The binder covers a surface of LGG-1, an autophagy protein of the Atg8 family, where an exposed strand runs beside a helix. Nonpolar side chains line the space between them, and lysines and arginines surround it. The starting design, a 63-residue minibinder, pairs one of its strands with the target's and rests its helices alongside.

Target sequence: MKWAYKEENNFEKRRAEGDKIRRKYPDRIPVIVEKAPKSKLHDLDKKKYLVPSDLTVGQFYFLIRKRIQLRPEDALFFFVNNVIPQTMTTMGQLYQDHHEEDLFLYIAYSDESVYGGEVEKKE

Starting design: QDEEEEEKELEEYVDERFDEIPGYKKIIPEFFVKDDDDDNYVIDPEAFEKYFKKFVKEFKKRQ

A model of the two together, with the target as the first chain:
């Protein structure tokens, strides 16, 4: 995926921002949330979200669904490294397993269960 | 396995019924606190405890 946050900010800026967030909010997980390129969903107004580490993926799902005003029948899927995370996983565990070198966890959202036509899994 | 199905049903119920609660549009912004310095949202755990878990309790009580 081409992340707008990465295109707009080089690695040094992202790492500096990640370091700043971790110092200012040591009890929060810094997450970049962006719409998958082909999704018909609305874009979020901000990309950076600081979440409690004990928040589950399912709970974050709920918050994002309500933030983009999805109806209950509308589909939403999260992708972390092109894989759909389990809803009972905590954001802290997801961060530990998948954060990038800039100290951010990257989550894409889509109305389809297949990111870009395919779901890539780590081998 | 029955616990996983019940948890999914609970999450779907809360998602479907949240919008029926009077004043819910005022509640949603309380989950997302703006950090004016950094152009980000900080998820407020107190708002989450106050509203989301309250709704989960109401769902379980009605089952």
């Amino acid at each position: 995926m081409k992340w707008a946050y990465k295109e707009e900010n080089n690695f040094e800026k992202r790492r500096a921002e990640g370091d700043k967030i971790r110092r200012k909010y040591p009890d929060r997980i810094p997450v970049i949330v962006e719409k998958a390129p082909k999704s018909k969903l609305h874009d979020l107004d901000k990309k950076k979200y600081l979440v409690p580490s004990d928040l589950t993926v399912g709970q974050f799902y709920f918050l994002i669904r309500k933030r983009i005003q999805l109806r209950p029948e509308d589909a939403l899927f999260f992708f972390v490294n092109n894989v759909i995370p389990q809803t009972m996983t905590t954001m802290g565990q997801l961060y530990q397993d998948h954060h990038e070198e800039d100290l951010f966890l990257y989550i894409a959202y889509s109305d389809e269960s297949v990111y870009g036509g395919e779901v890539e899994k780590k081998e | 396995q029955d616990e996983e199905e019940e948890e999914k049903e609970l999450e779907e119920y809360v998602d479907e019924r949240f919008d029926e609660i009077p004043g819910y549009k005022k509640i949603i912004p309380e989950f997302f606190v703006k950090d004016d310095d950094d152009d980000n949202y900080v998820i407020d755990p107190e708002a989450f405890e106050k509203y989301f878990k309250k709704f989960v309790k109401e769902f379980k009580k009605r089952q």

All structures and binding effects described here are computed, and none has been measured. Each candidate makes substitutions in the best design so far and is compared with it.

## Candidate 1: E16Y and D19Y

Together, E16Y and D19Y in the binder's first helix are predicted to destabilize the complex. Originally, Glu16 rests against target Pro72 and Asp19 forms a salt bridge with target Lys66. Two bulky rings may be hard to accommodate here, but the candidate cannot be placed reliably on the target, so its contacts are unknown.

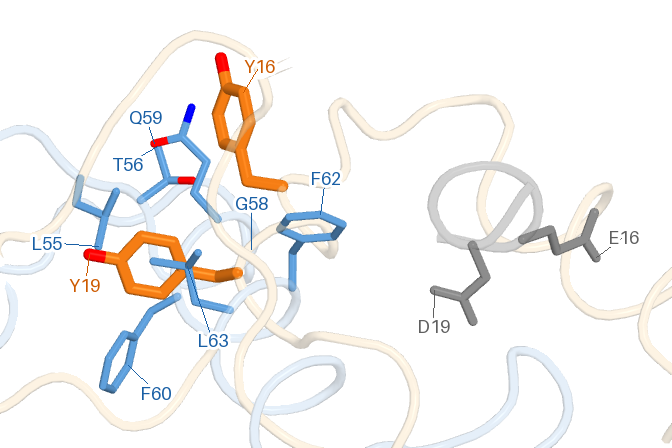
E16Y and D19Y laid onto the earlier design's pose, with old side chains gray, new ones orange and target residues, including Gln59, Phe62 and Leu63, blue. Each close-up shows one of several predicted models, with close polar atoms joined by dashes; the text counts only contacts that most of the models share.

## Candidate 2: F32M and I43V

With F32M and I43V, one in each binder strand, the candidate scores far below the starting design. Phe32 normally lies against target Tyr49, Leu63 and Arg67, and Ile43 against target Val51, Pro52 and Leu63. No dependable binding geometry emerges. Losing a ring and shortening a branch plausibly leaves this nonpolar patch underfilled.

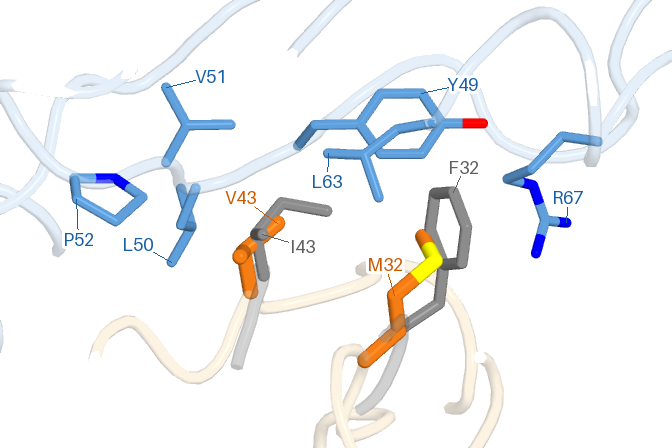
I43V and F32M with target Tyr49, Val51, Pro52, Leu63 and Arg67.

## Candidate 3: E16K and I43L

Combining E16K with I43L is predicted to destabilize the complex greatly. The substitutions alter the helix residue beside target Pro72 and the strand residue whose backbone pairs with target Leu50. Leucine matches isoleucine in size but branches differently, so shape may matter at position 43, although the binder's placement is too uncertain to confirm this.

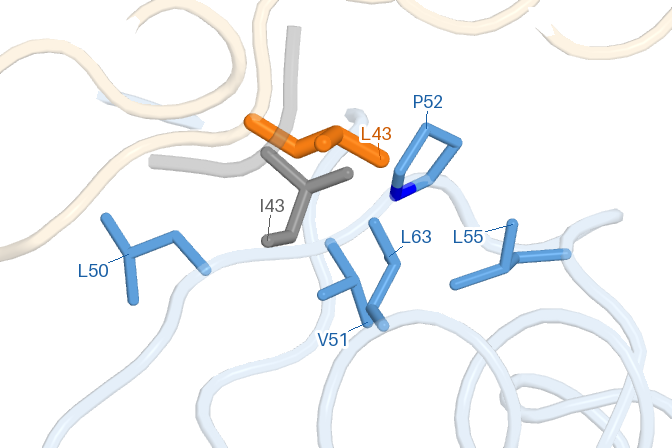
I43L among target Leu50, Val51, Pro52, Leu55 and Leu63.

## Candidate 4: D15L and Y41D

The pair D15L and Y41D scores far below the starting design, which remains the best so far. In the first helix, Asp15 forms salt bridges with target Arg65 and Lys66, which leucine cannot do. In the second strand, Tyr41 hydrogen-bonds to target Asp45 and Arg67 and lies against Lys46 and Tyr49, a space aspartate probably cannot fill. Either loss could be responsible, and the new complex has no trustworthy model.

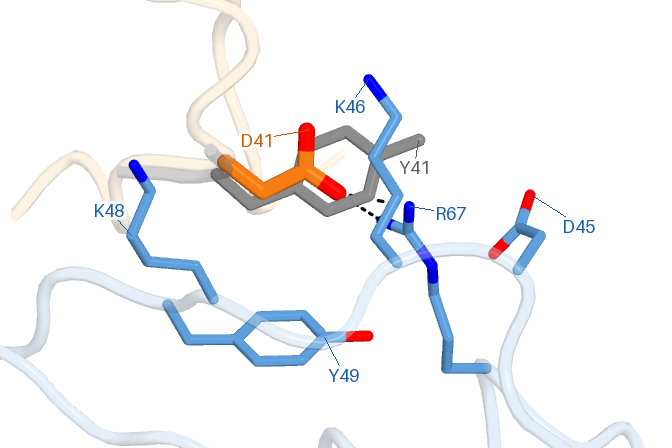
Y41D with target Asp45, Lys46, Tyr49 and Arg67.

## Candidate 5: D39E and F52Y

A large stabilization is predicted for D39E and F52Y. In the binder's loop, the longer Glu39 trades a salt bridge with target Lys46 for one with Lys48, despite approaching the target's negative Glu17. In the third helix, Tyr52 keeps contact with target Gln59 but leaves Phe62. Farther away, binder Glu3 and Glu4 engage the target loop from Gln86 to Met88, so the benefit may involve a broader adjustment of the fit. Both substitutions are carried forward.

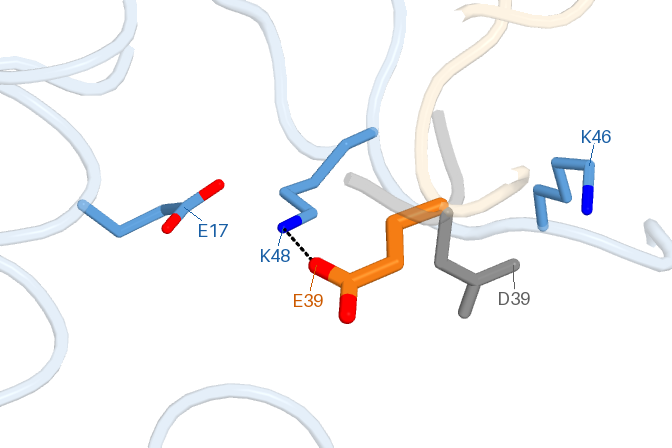
D39E with target Glu17, Lys46 and Lys48.

## Candidate 6: K8T and D19T

Placing K8T and D19T in the first helix leaves predicted stability about the same, and neither is kept. Thr8 only grazes target Thr87, where lysine had no steady partner. Thr19 still touches target Pro72 but gives up the salt bridge to Lys66, which suggests that this bridge is dispensable.

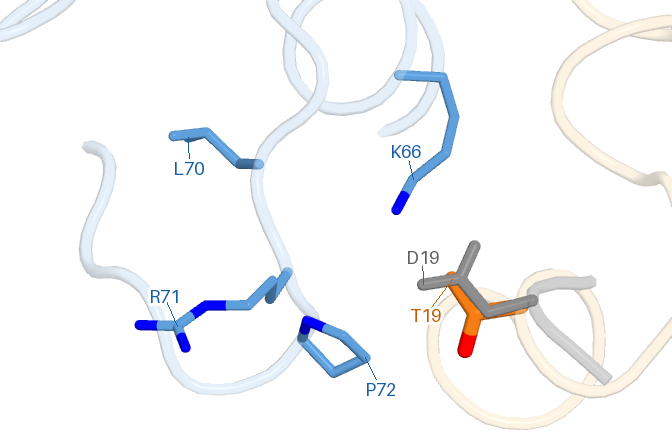
D19T beside target Lys66, Leu70, Arg71 and Pro72.

## Candidate 7: E11L

On its own, E11L scores above the best design so far and is adopted. This first-helix position touches target Gly58 and Thr87 before and after. Neither partner offers a positive charge, so leucine probably covers them at a lower cost in shed water than glutamate. The gain comes even though binder Asp15 loses a backbone hydrogen bond to target Lys66.

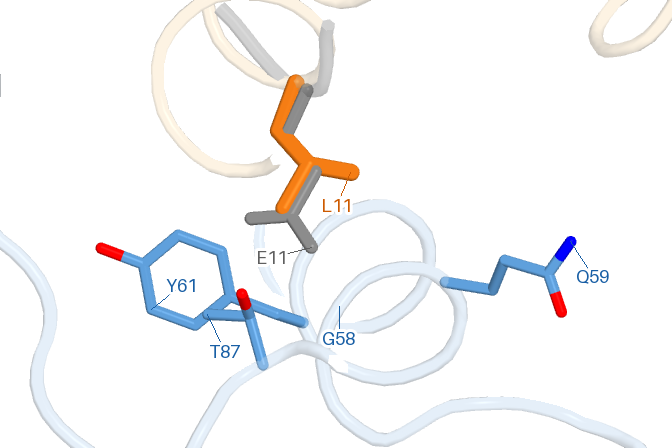
E11L with target Gly58, Gln59, Tyr61 and Thr87.

## Candidate 8: E4S and V42A

E4S and V42A are predicted to destabilize the complex and are dropped. Near the start of the first helix, Glu4 hydrogen-bonds to the backbone of target Thr87 and Met88, whereas serine hardly reaches Met88. In the second strand, Val42 covers target Tyr25 and Leu50, whereas alanine just brushes Leu50. Both shorter side chains surrender contact, and either could explain the result.

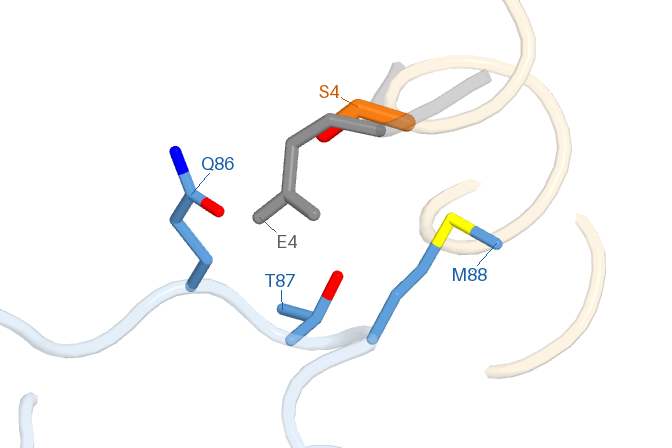
E4S beside target Gln86, Thr87 and Met88.

## Candidate 9: E7Y and N40Y

Introducing E7Y and N40Y is predicted to stabilize the complex. In the first helix, Tyr7 retains the contacts with target Thr87 and Met88 and adds a hydrogen bond to Thr56. In the loop, Asn40 touched only target Lys48 and Leu50, while Tyr40 also reaches Ile21, Tyr49 and Phe104 and hydrogen-bonds to Glu17. Both sites seem to suit a broad ring with a polar tip. The two are kept, with their separate contributions unknown.

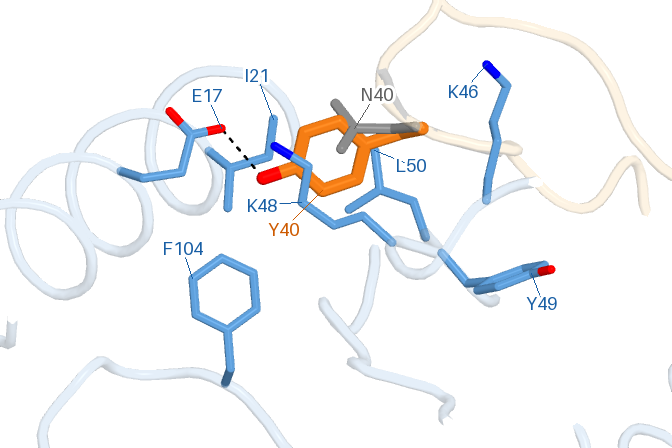
N40Y among target Glu17, Ile21, Lys48, Leu50 and Phe104.

## Candidate 10: I21L

The I21L candidate scores about level with the best design so far and is not adopted. Neither side chain at this binder loop position makes lasting contact with the target, which probably explains the indifference.

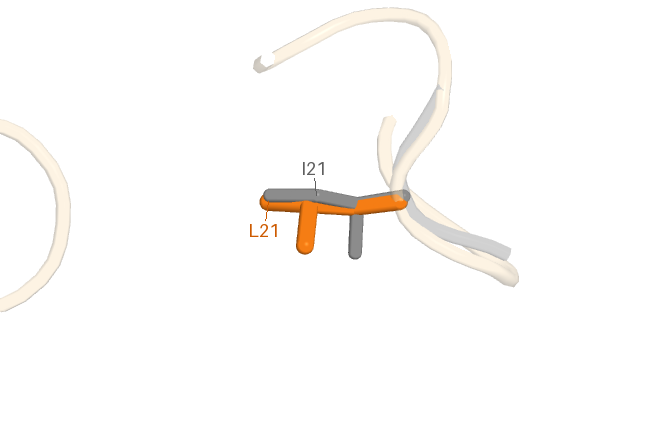
I21L, with no target residue near enough to be drawn.

## Candidate 11: E16K and V42E

Little change in stability is predicted for E16K with V42E, so both are set aside. Lys16 has only a faint contact with target Pro72. Glu42 stays against target Leu50 and gains a salt bridge to Arg28, but binder Ile43 and Asp15 lose backbone hydrogen bonds to target Arg28 and Lys66, respectively. The gains and losses may cancel.

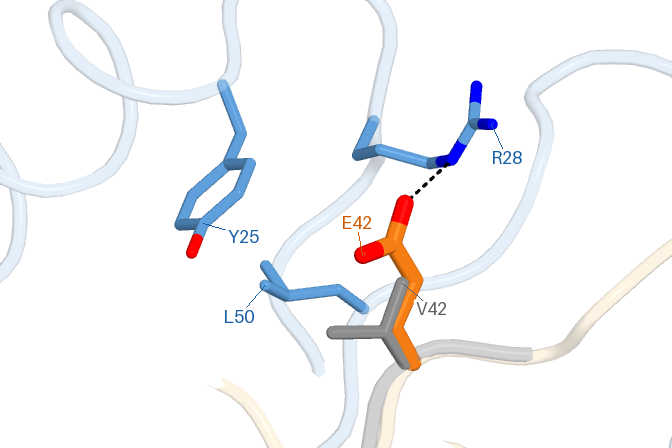
V42E with target Tyr25, Arg28 and Leu50.

## Candidate 12: E16K and P45Q

Paired with P45Q, E16K scores above the best design so far, and both are carried forward. Lys16 touches target Pro72, as glutamate did. In the third helix, Gln45 preserves proline's contact with target Pro52 and adds a hydrogen bond to Asp54. That bond is a plausible contributor, though P45Q is not tested alone. Since Lys16 is tolerated here, I43L looks the likelier cause of the drop in candidate 3.

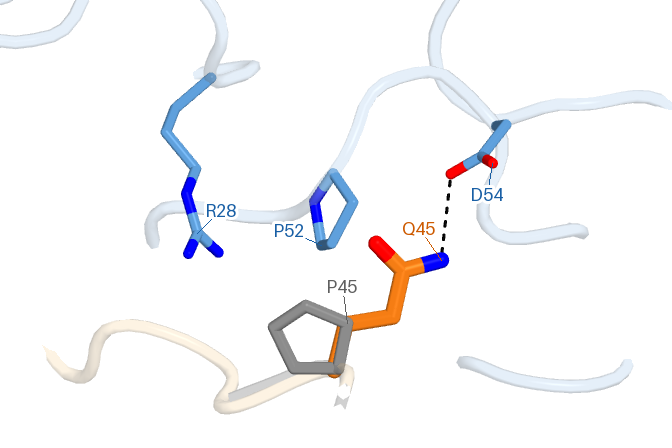
P45Q with target Arg28, Pro52 and Asp54.

## Candidate 13: F31Y and Q45D

The prediction for F31Y with Q45D is a less stable complex. In the second helix, Tyr31 meets target Leu63 as phenylalanine did, but brings a hydroxyl near a nonpolar partner. Asp45 exchanges the hydrogen bond to target Asp54 for a salt bridge with Arg28. Binder Phe18 and Asp36 also lose their contacts with target Lys66 and Lys24, respectively, so the cost may be spread out. Neither substitution is kept.

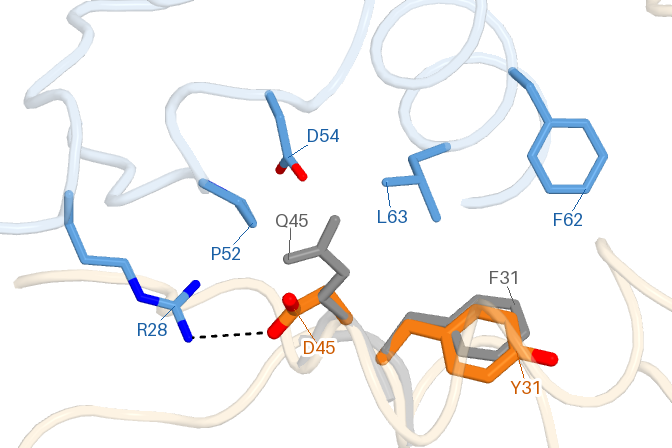
Q45D and F31Y with target Arg28, Pro52, Asp54 and Leu63.

## Candidate 14: E4R

E4R alone scores below the best design so far and is discarded. Arginine merely skims target Gln86 and Met88, losing glutamate's hydrogen bonds, and binder Glu3, Tyr7 and Lys8 lose contacts too. A carboxylate can accept hydrogen bonds from backbone amides, which arginine's side chain cannot. Taken with E4S, this suggests that the end of the helix needs an acceptor with enough reach.

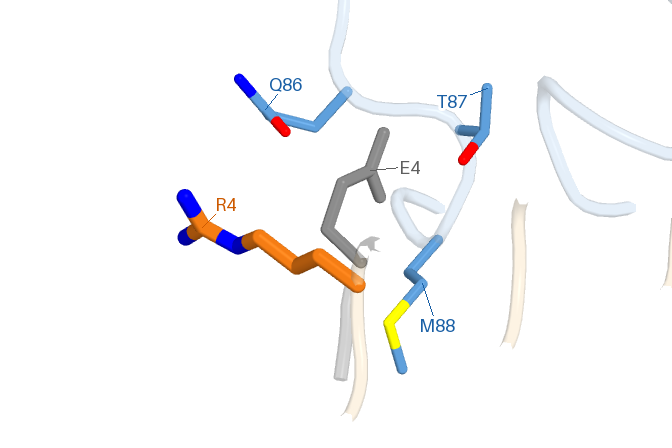
E4R beside target Gln86, Thr87 and Met88.

## Candidate 15: Y7Q and F18I

Y7Q and F18I, both in the first helix, are predicted to destabilize the complex sharply. Gln7 keeps target Met88 but loses Thr56 and Thr87. Ile18 still meets target Phe62 and Lys66, though perhaps less snugly than a flat ring. The visible loss is at position 7, but either substitution may matter, and both aromatic residues stay.

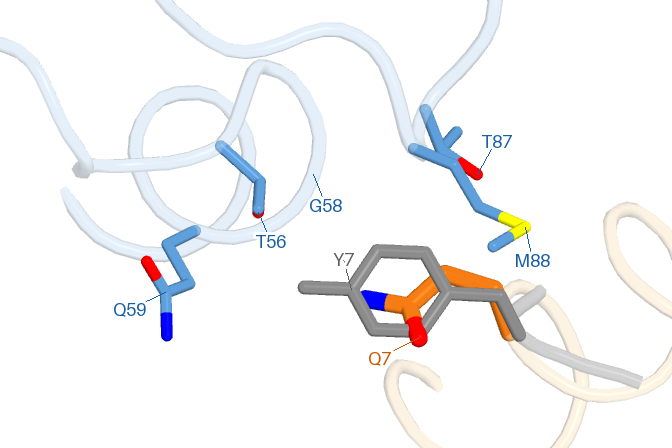
Y7Q with target Thr56, Thr87 and Met88.

## Candidate 16: K25L and Q45K

With K25L and Q45K, the candidate scores far below the best design so far and is rejected. Position 25, in the second helix, has no regular target partner in either form. Lys45 stays against target Pro52 and turns the hydrogen bond with Asp54 into a salt bridge. These local contacts do not explain the drop, although losses at binder Leu11, Asp15 and Ile28 hint at a wider shift.

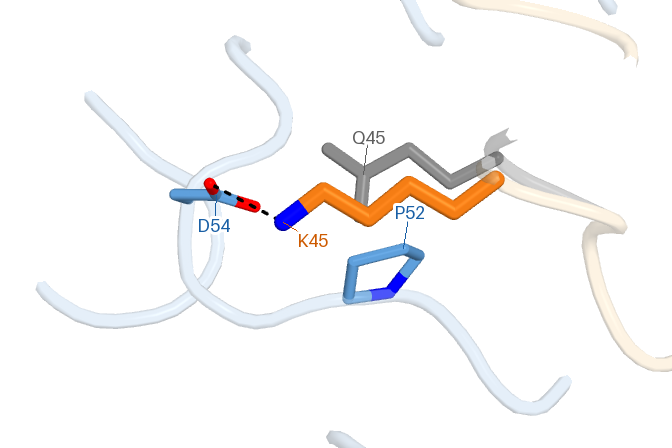
Q45K beside target Pro52 and Asp54.

## Candidate 17: L11V and Y41R

A large destabilization is predicted for L11V with Y41R, and neither is retained. Val11 keeps target Gly58 but trades Thr87 for Tyr61. Arg41 preserves the strand pairing, yet loses tyrosine's hydrogen bonds to target Asp45 and Arg67 and puts positive charge near Lys46 and Arg67. Together with candidate 4, this suggests that the site prefers a neutral aromatic residue to either charge.

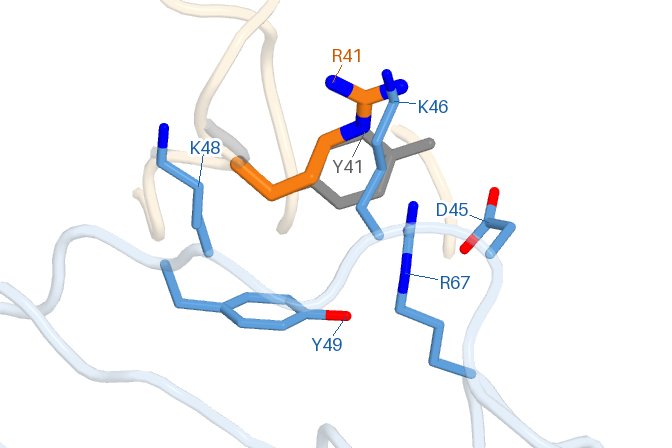
Y41R among target Asp45, Lys46, Tyr49 and Arg67.

## Candidate 18: P29D and Y52F

P29D with Y52F scores about the same as the best design so far and is not taken up. In the second helix, Asp29 turns a glancing contact with target Arg67 into a salt bridge, while binder Phe18 loses touch with target Lys66. Phe52 meets target Gln59 as tyrosine did. The hydroxyl introduced in candidate 5 may therefore matter little, unless the new bridge masks its loss.

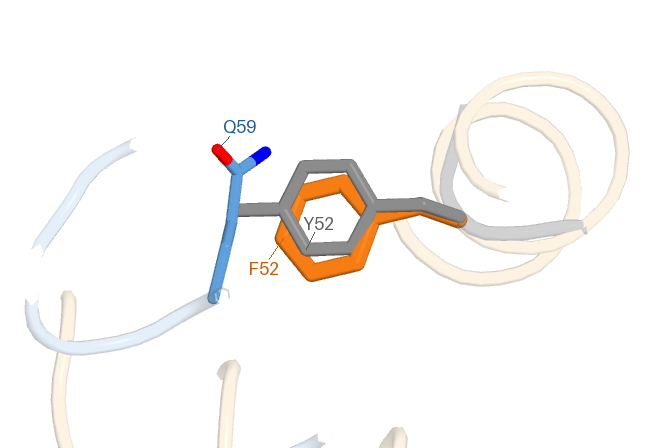
Y52F beside target Gln59.

## What the predictions favor

The best design overall is candidate 12, which carries E7Y, E11L, E16K, D39E, N40Y, P45Q and F52Y. It scores far above the starting design, and its interface is modelled with confidence.

Final design: QDEEEEYKELLEYVDKRFDEIPGYKKIIPEFFVKDDDDEYYVIDQEAFEKYYKKFVKEFKKRQ

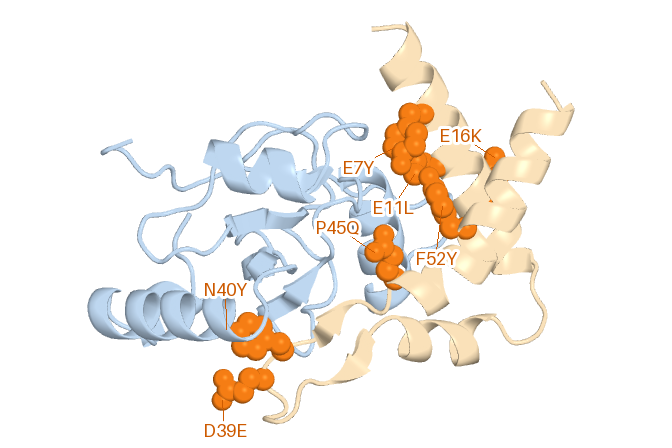
The whole final complex, with the target pale blue, the binder pale orange and side chains that differ from the start as orange spheres.

The predictions favor a binder strand that pairs with the backbone of target Lys48 and Leu50 and fills the surface around it. Binder Tyr40 reaches toward target Ile21 and Phe104, binder Tyr41 bonds to target Asp45 and Arg67, and binder Ile43 joins Phe31, Phe32 and Phe48 around target Leu63.

Along the binder's first helix, they favor glutamate at position 4 to hold the target loop, tyrosine at 7 and leucine at 11. Aspartate at 15 faces target Arg65 and Lys66, and phenylalanine at 18 covers target Phe62. In the third helix, neutral glutamine at 45 fares better than either charged replacement. Of these preferences, only those at positions 4 and 11 rest on single substitutions.

The changes to avoid, by these predictions, are shrinking or reshaping the central nonpolar side chains, putting a charge at binder position 41, and giving up hydrogen bonds to the target loop around Thr87. An added salt bridge is not enough reason to keep a substitution, since candidates that gain one at binder position 29, 42 or 45 score no higher than the designs they come from.